Side-chain swaps in a minibinder against YtxJ

A lone cysteine sits in a loop at the binding site of our target, the bacillithiol system redox-active protein YtxJ from a Rhodothermaceae bacterium. The binder is a 93-residue helical miniprotein that faces it with helices 1 and 2. All structures and binding outcomes here are computed, not measured.

Target sequence: MSYRSIDSTDGLQDALDQSQSEPIVLFKHSNTCDLSAMARQEMVTIDIPVFELVVQTARPLSNHIEAHFGIRHESPQVILLSEGKAIFNASHRGVTADNIHSAVSPLLAS

Starting binder: GEEEERELLELIAEDFIENNESLQDRMKEAERRGDFERLAFLALDIHSFLRSHVYLNPELRRIVESRIGGKRLDSDIKFVKEVLREYEERRRQ

Here is the predicted structure of the unmutated complex.
């Protein structure tokens, strides 16, 4: 569906707002890391809205996300949001389309 | 310029340090629980970071060493290498 970059709390608020109507993915991308490049290849293929931040250039937002959701920062990292809540997260080799779809599947069944 | 490049390297090193600390903590937890499969996969993740930020990049290595200490970095590397050596030995059996 959509894939967009964010670098501010306004962008995060857009993601939170959209999560009220459909699941969305926050994606912490590191542009100097092979694991993150592989994760990004997975994230551009999914049918769930992705809000990407590049950790090197959006560090205040990255720190805010860690504090807001209480999820220890890692990169690459995905956080699946539904109704403003983090319902799943994965990092490093765990950032895959399959893991996102498995986590979303129960939501779509209801 | 040269100052902008150094500033970027510092940001890259900081993200590496954060990931290494988190992965090292999770490796220690997996080791404590006796979960070797998880321990090995965590070590493989750290190895990917070590390769790009330490083994193949001397300047990043120097920045990391200056921030966390060379002895600490060497200890972290040794732990990862020991786990990966054991992982490879088990796969051959």
């Amino acid at each position: 569906m959509s894939y967009r970059s964010i670098d501010s709390t306004d962008g995060l608020q857009d993601a939170l707002d959209q999560s009220q109507s459909e699941p969305i993915v926050l994606f912490k991308h590191s542009n100097t890391c092979d694991l993150s490049a592989m994760a990004r290849q997975e994230m551009v293929t999914i049918d769930i809205p992705v809000f990407e931040l590049v950790v090197q250039t959006a560090r205040p937002l990255s720190n805010h996300i860690e504090a807001h959701f209480g999820i220890r920062h890692e990169s690459p990292q995905v956080i699946l949001l539904s109704e403003g809540k983090a319902i799943f997260n994965a990092s490093h080799r765990g950032v895959t389309a399959d893991n996102i779809h498995s986590a979303v599947s129960p939501l779509l069944a209801s | 310029g040269e100052e902008e490049e150094r500033e970027l390297l510092e940001l890259i090193a900081e993200d590496f340090i954060e990931n290494n600390e988190s992965l090292q903590d999770r490796m220690k937890e997996a080791e404590r629980r006796g979960d070797f499969e998880r321990l090995a996969f965590l070590a493989l993740d750290i190895h990917s970071f070590l390769r790009s930020h330490v083994y193949l990049n001397p300047e990043l290595r120097r920045i990391v060493e200056s921030r966390i200490g060379g002895k600490r970095l060497d200890s972290d590397i040794k732990f990862v290498k020991e786990v990966l050596r054991e992982y490879e030995e088990r796969r051959r059996q």

At the start, binder helix 1 makes mostly polar contacts with target Arg59 and the loop from Arg72 to Ser75. Helix 2 covers target Cys33, Leu35, His92 and Arg93. Each variant is built from and compared with the best design so far, the parent.

Relative to the parent, D15Q makes the predicted interaction much weaker. Binder Asp15, on helix 1, hydrogen bonds to target His73 and Ser75. Glutamine is longer and uncharged, which may spoil those bonds, but the variant cannot be placed reliably enough to check.

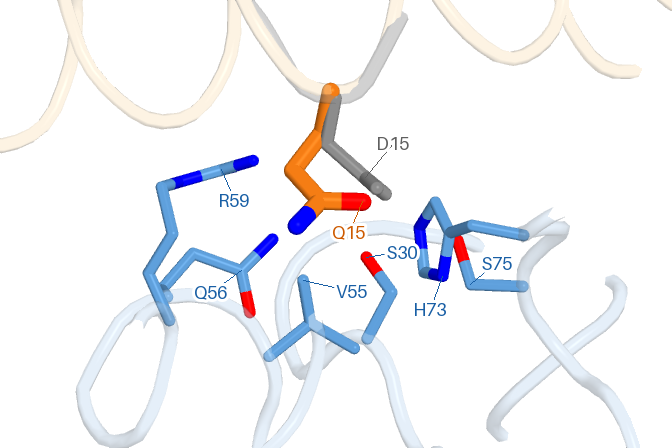
D15Q is overlaid on the parent's pose, with the old side chain gray, the new one orange and target residues, including His73 and Ser75, blue. Only one of the repeated predictions is pictured each time, with dashes for its possible hydrogen bonds; some don't hold up in repeat predictions, and the text doesn't count them.

Under I12Y/D15F, the interface is expected to become much weaker. Binder Ile12 rests against target Thr32 in the parent, and the variant has no dependable placement. Both swaps add bulky rings, and phenylalanine cannot replace the hydrogen bonds of Asp15, but their effects are not separated.

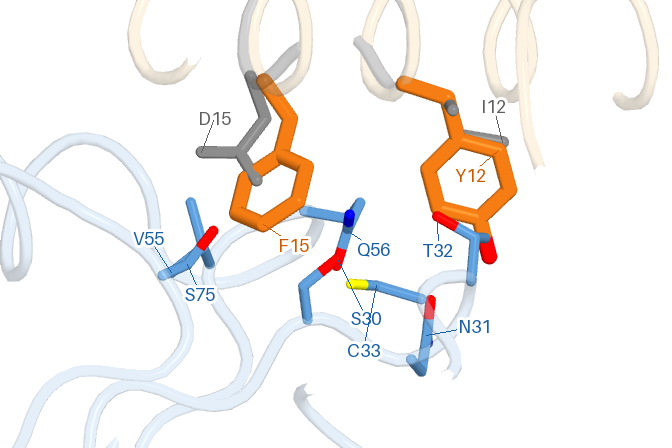
I12Y/D15F is overlaid on the parent's pose near target Thr32, Val55 and Ser75.

For predicted binding, L11M is about neutral, so the parent stays. This helix 1 position keeps its backbone hydrogen bond to target Arg59. The flexible methionine also touches target Gln56, as do binder Leu8 and Ile12, so extra contacts need not mean a better design.

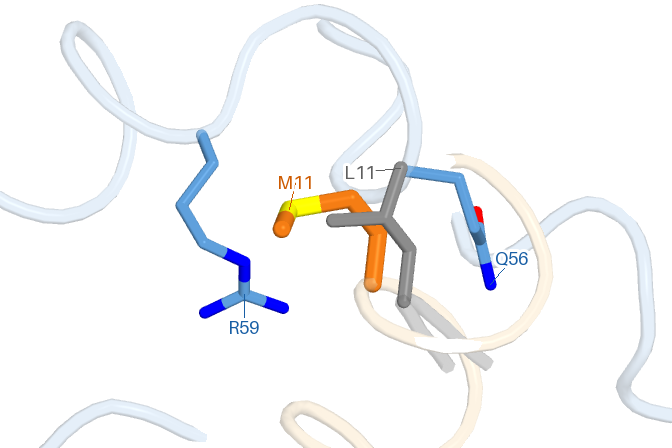
L11M is shown with target Gln56 and Arg59.

As I read the prediction, L11A is a gain for binding. Ala11 sits against target Gln56 and gives up the backbone bond to Arg59, while binder His53 gains a hydrogen bond to target Thr32. Perhaps a small side chain lets the binder settle more comfortably. This variant becomes the parent.

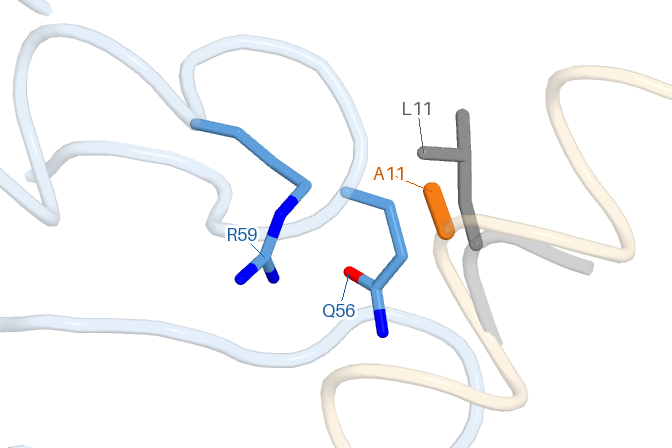
L11A is shown with target Gln56 and Arg59.

The bottom line on A11L/N19T/D25G/D45G is far poorer computed binding. In the parent, Asn19 hydrogen bonds to target Ser75 and His92, while Asp25 and Asp45 form salt bridges with target Arg72 and Arg93, respectively. Glycine removes those charges and tends to loosen helices, threonine has less reach than asparagine, and A11L undoes the previous gain. With no trustworthy structure, any of these could contribute.

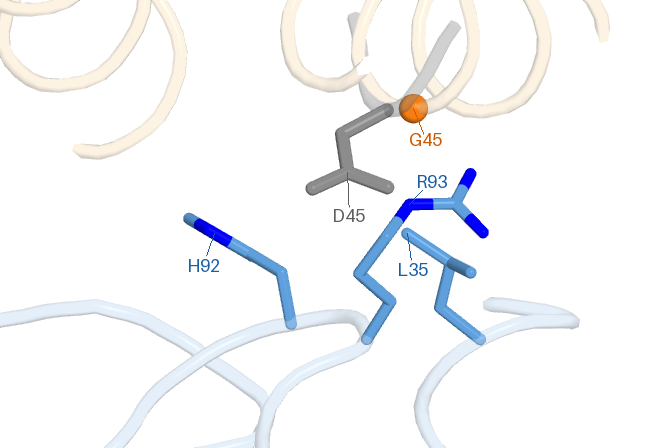
D45G is overlaid on the parent's pose near target Leu35, His92 and Arg93.

Compared with the parent, I12L/L44S makes the modelled interaction much weaker. Leu12 still meets target Thr32, and new hydrogen bonds join binder Ser44 and Glu18 to target Arg93 and His73. However, binder Asp15 loses its bond to His73, His53 its bond to Thr32, and Asp45 its contact with Leu35. Those scattered losses suggest that the whole interface shifts.

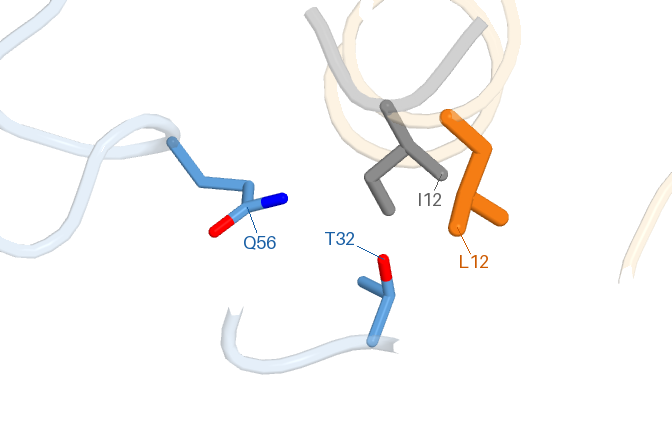
I12L is shown with target Thr32 and Gln56.

With D15N/F41L, the interface is predicted to weaken greatly. Asparagine keeps roughly the shape of Asp15 but drops its charge, and leucine removes the helix 2 ring that lies against target Arg93. The binder's placement becomes uncertain, and we cannot blame the charge alone.

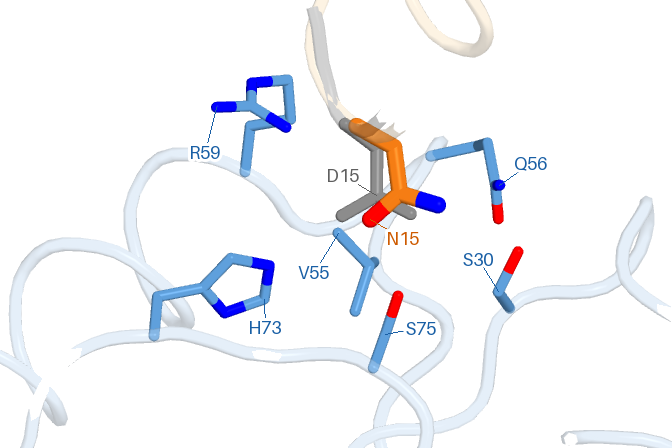
D15N is overlaid on the parent's pose near target Val55, His73 and Ser75.

For modelled binding, S48V is detrimental. Both serine and valine at this helix 2 position touch target Leu35. A hydrophobic group beside leucine sounds attractive, and the contacts do not explain the loss.

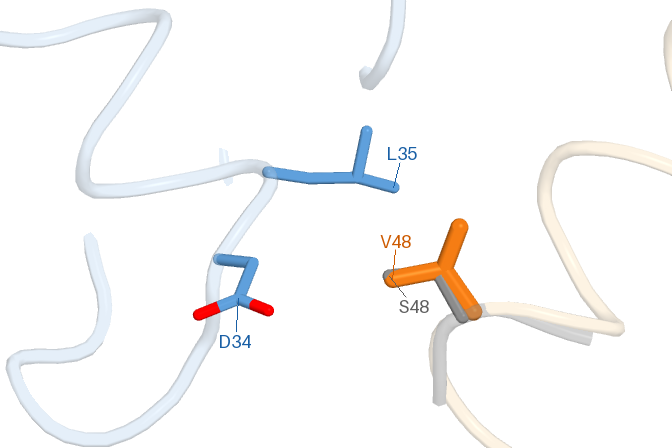
S48V is shown with target Asp34 and Leu35.

I read A11F as a large predicted loss. Phe11 lies against target Arg59, whereas Ala11 meets Gln56. Since alanine also outperforms leucine, and methionine only matches leucine, the likely lesson is that this position has little room for bulk.

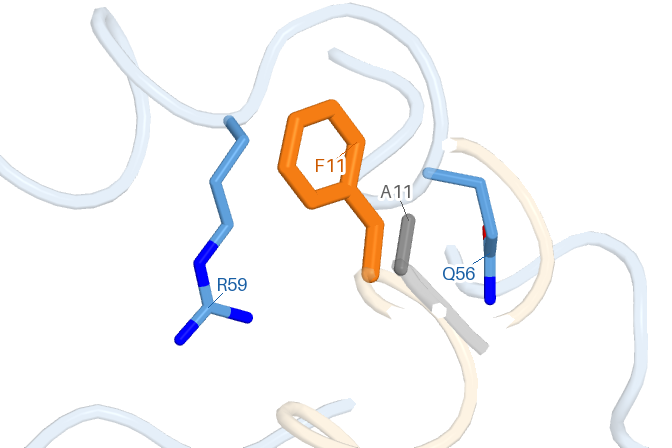
A11F is shown with target Gln56 and Arg59.

The upshot of L8Y/S52N is improved predicted binding, and both swaps carry forward. On helix 1, Leu8 only grazes target Gln56, whereas the larger Tyr8 lies against Gln56 and Thr57. On helix 2, Ser52 hardly reaches target Thr32, whereas the amide of Asn52 hydrogen bonds to target Asp34, including its backbone. Either or both could supply the gain.

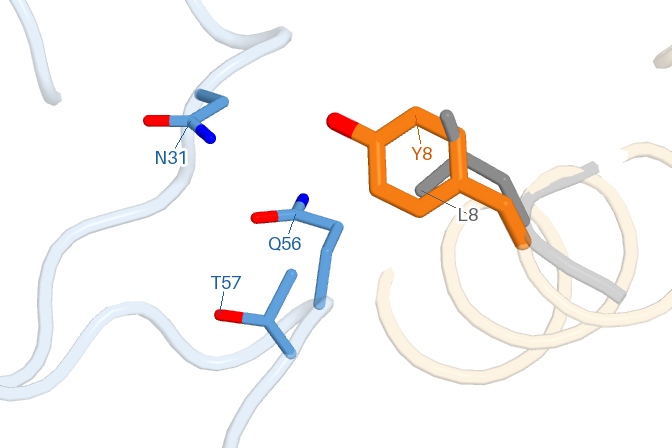
L8Y is shown with target Asn31, Gln56 and Thr57.

Against this new parent, I12L alone makes the computed interaction weaker. Leu12 keeps target Thr32 but loses Gln56, and binder Tyr8, Ala11 and Asp15 lose contact with target Thr57, Arg59 and Val55, respectively. Moving the side chain's branch point seems to disturb nearby packing more than new hydrogen bonds elsewhere can repay.

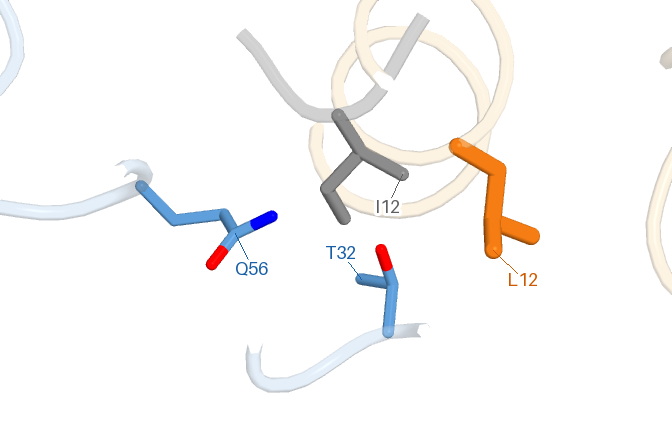
I12L is shown with target Thr32 and Gln56.

Under L23R, the modelled interface becomes much weaker. Arg23, on helix 1, keeps leucine's contact with target His92 and adds a hydrogen bond. Yet binder Ser48 and Phe49 lose target Leu35 and Cys33, and binder Glu18 approaches the like-charged target Glu66. The long, charged side chain may push the binder out of position, despite a new salt bridge from binder Asp15 to target Arg59.

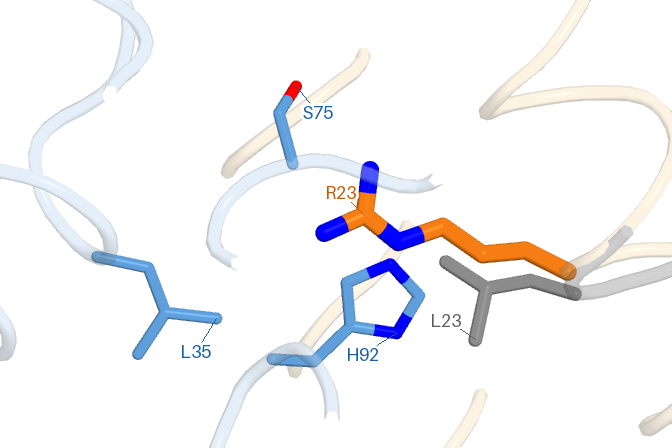
L23R is shown with target Leu35, Ser75 and His92.

Tried on the current parent, S48V is beneficial for predicted binding and is kept. Val48 now touches target Asp34 as well as Leu35. Only L8Y/S52N separates this background from the one where valine hurts, so perhaps Asn52, a helical turn away, holds Asp34 within reach. A swap's value can depend on the rest of the binder.

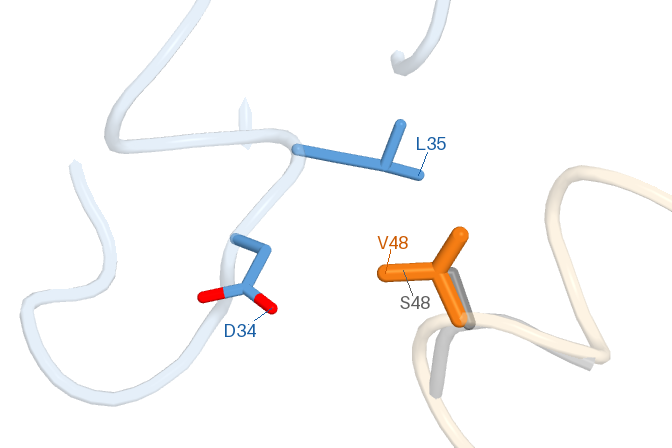
S48V is shown with target Asp34 and Leu35.

To my eye, I12S/L56K is a computed gain, and it becomes the parent. Ser12 trades isoleucine's contact with target Thr32 for a hydrogen bond to Gln56, a natural partner for a hydroxyl. Binder position 56, on helix 2, makes no lasting target contact before or after. Serine offers the visible explanation, but its effect is not isolated.

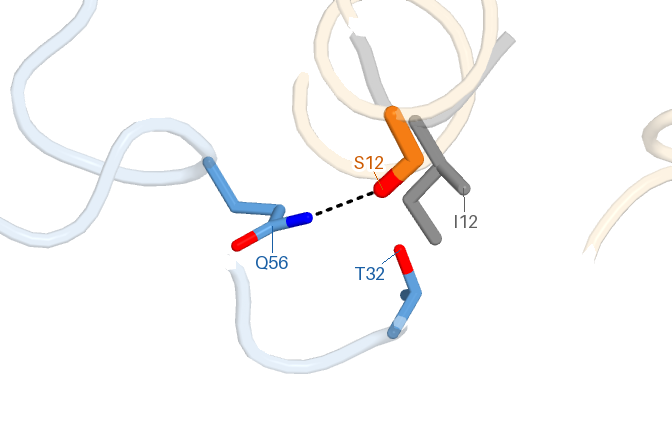
I12S is shown with target Thr32 and Gln56.

The verdict on Y55E is poorer predicted binding. Neither side chain at this helix 2 position consistently reaches the target, so the contacts leave the result unexplained.

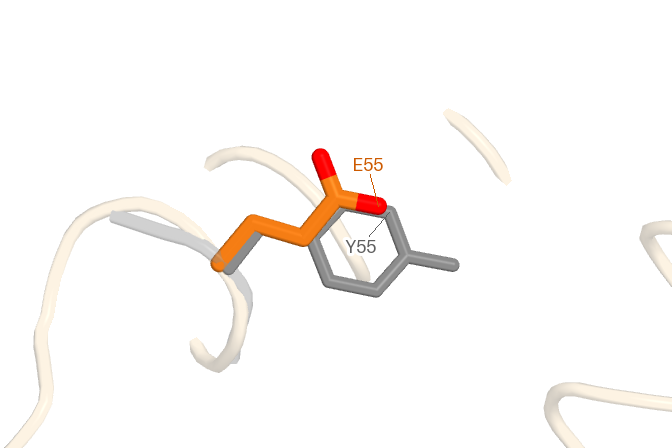
Y55E is shown with no target residue near enough to draw.

Relative to the parent, S12H/S22E/R26N/D45S makes the expected interaction far weaker. Binder Ser12 hydrogen bonds to target Gln56, Ser22 and Arg26 engage target Glu74, and Asp45 pairs with target Arg93. The swaps remove complementary charges and put an acid where it could repel Glu74, although no reliable structure emerges to show which matters.

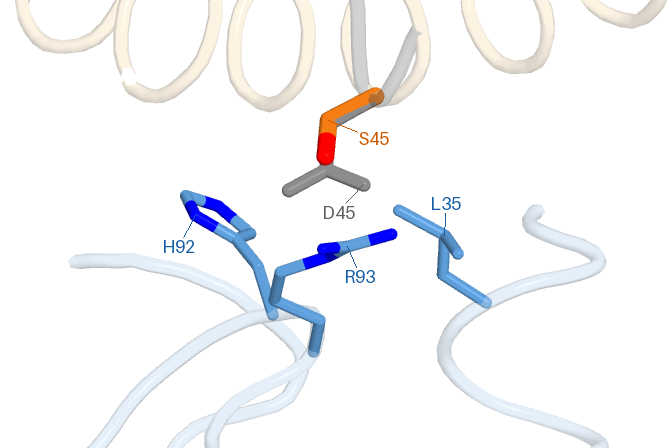
D45S is overlaid on the parent's pose near target Leu35, His92 and Arg93.

With E14I/H53Q, the interface is predicted to weaken. Ile14, on helix 1, still touches target Arg59 but cannot keep glutamate's salt bridge. Gln53, on helix 2, retains the hydrogen bond to target Thr32 and the contact with Cys33, but lacks the ring's packing against Thr32. Either loss could matter.

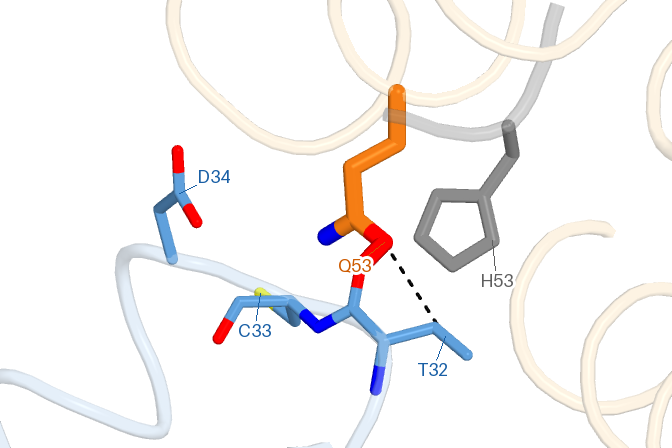
H53Q is shown with target Thr32, Cys33 and Asp34.

For computed binding, F41T/I46A/D74Q/S75R is beneficial, and all four swaps are kept. Thr41 settles against target Arg93, which Phe41 only brushes in this parent. Binder position 46 on helix 2 and positions 74 and 75 on helix 4 have no persistent target contact before or after. They could act indirectly, so the credit belongs to the set.

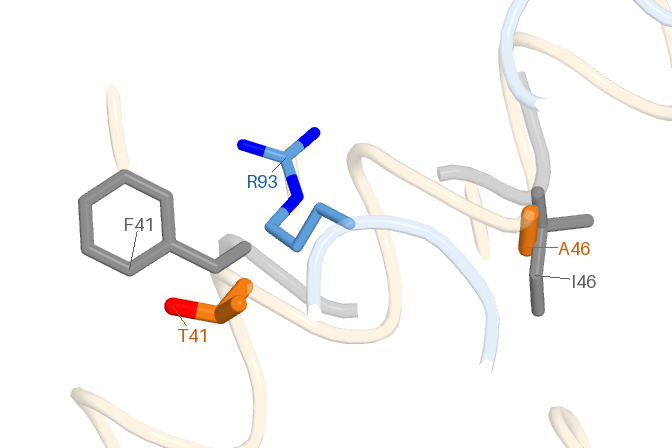
F41T/I46A is shown with target Arg93.

This last variant is the best overall, with a confidently modelled interface and far better predicted binding than the start. It carries L8Y/L11A/I12S/F41T/I46A/S48V/S52N/L56K/D74Q/S75R.

Final binder: GEEEEREYLEASAEDFIENNESLQDRMKEAERRGDFERLATLALDAHVFLRNHVYKNPELRRIVESRIGGKRLQRDIKFVKEVLREYEERRRQ

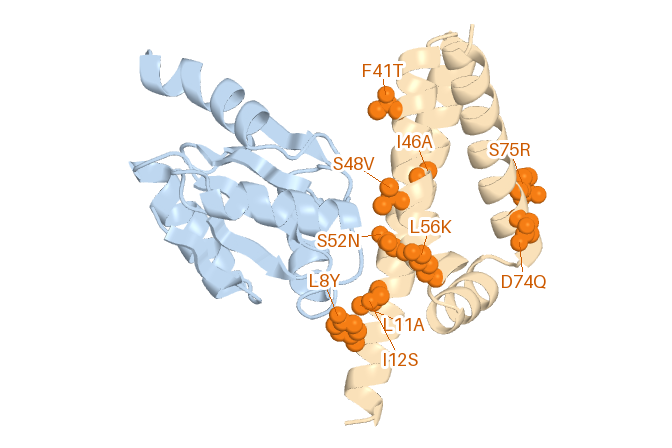
The whole final complex is shown with the target pale blue, the binder pale orange and side chains that differ from the start as orange spheres.

On binder helix 1, the predictions favor a polar core: Asp15 bonding to target His73 and Ser75, Asn19 to Ser75 and His92, and Ser22 to Glu74. Around it, binder Glu18, Asp25 and Arg26 complement the charges of target Arg59, Arg72 and Glu74, while Leu23 rests against His92. Near target Gln56, they favor a small Ala11, along with aromatic Tyr8 and polar Ser12, each of which arrives with a second swap.

On helix 2, they favor Asp45 and Thr41 beside target Arg93, the ring of Phe49 over Cys33, Leu35 and His92, and His53 at Thr32. Target Asp34 takes hydrogen bonds from binder Asn52 and a salt bridge from Arg51, and hydrophobic Val48 helps only once Tyr8 and Asn52 are present. The predictions argue against replacing binder Asp15 or Tyr55 with the residues tried, and against bulk at 11, leucine at 12, arginine at 23 and combined swaps that strip away salt bridges.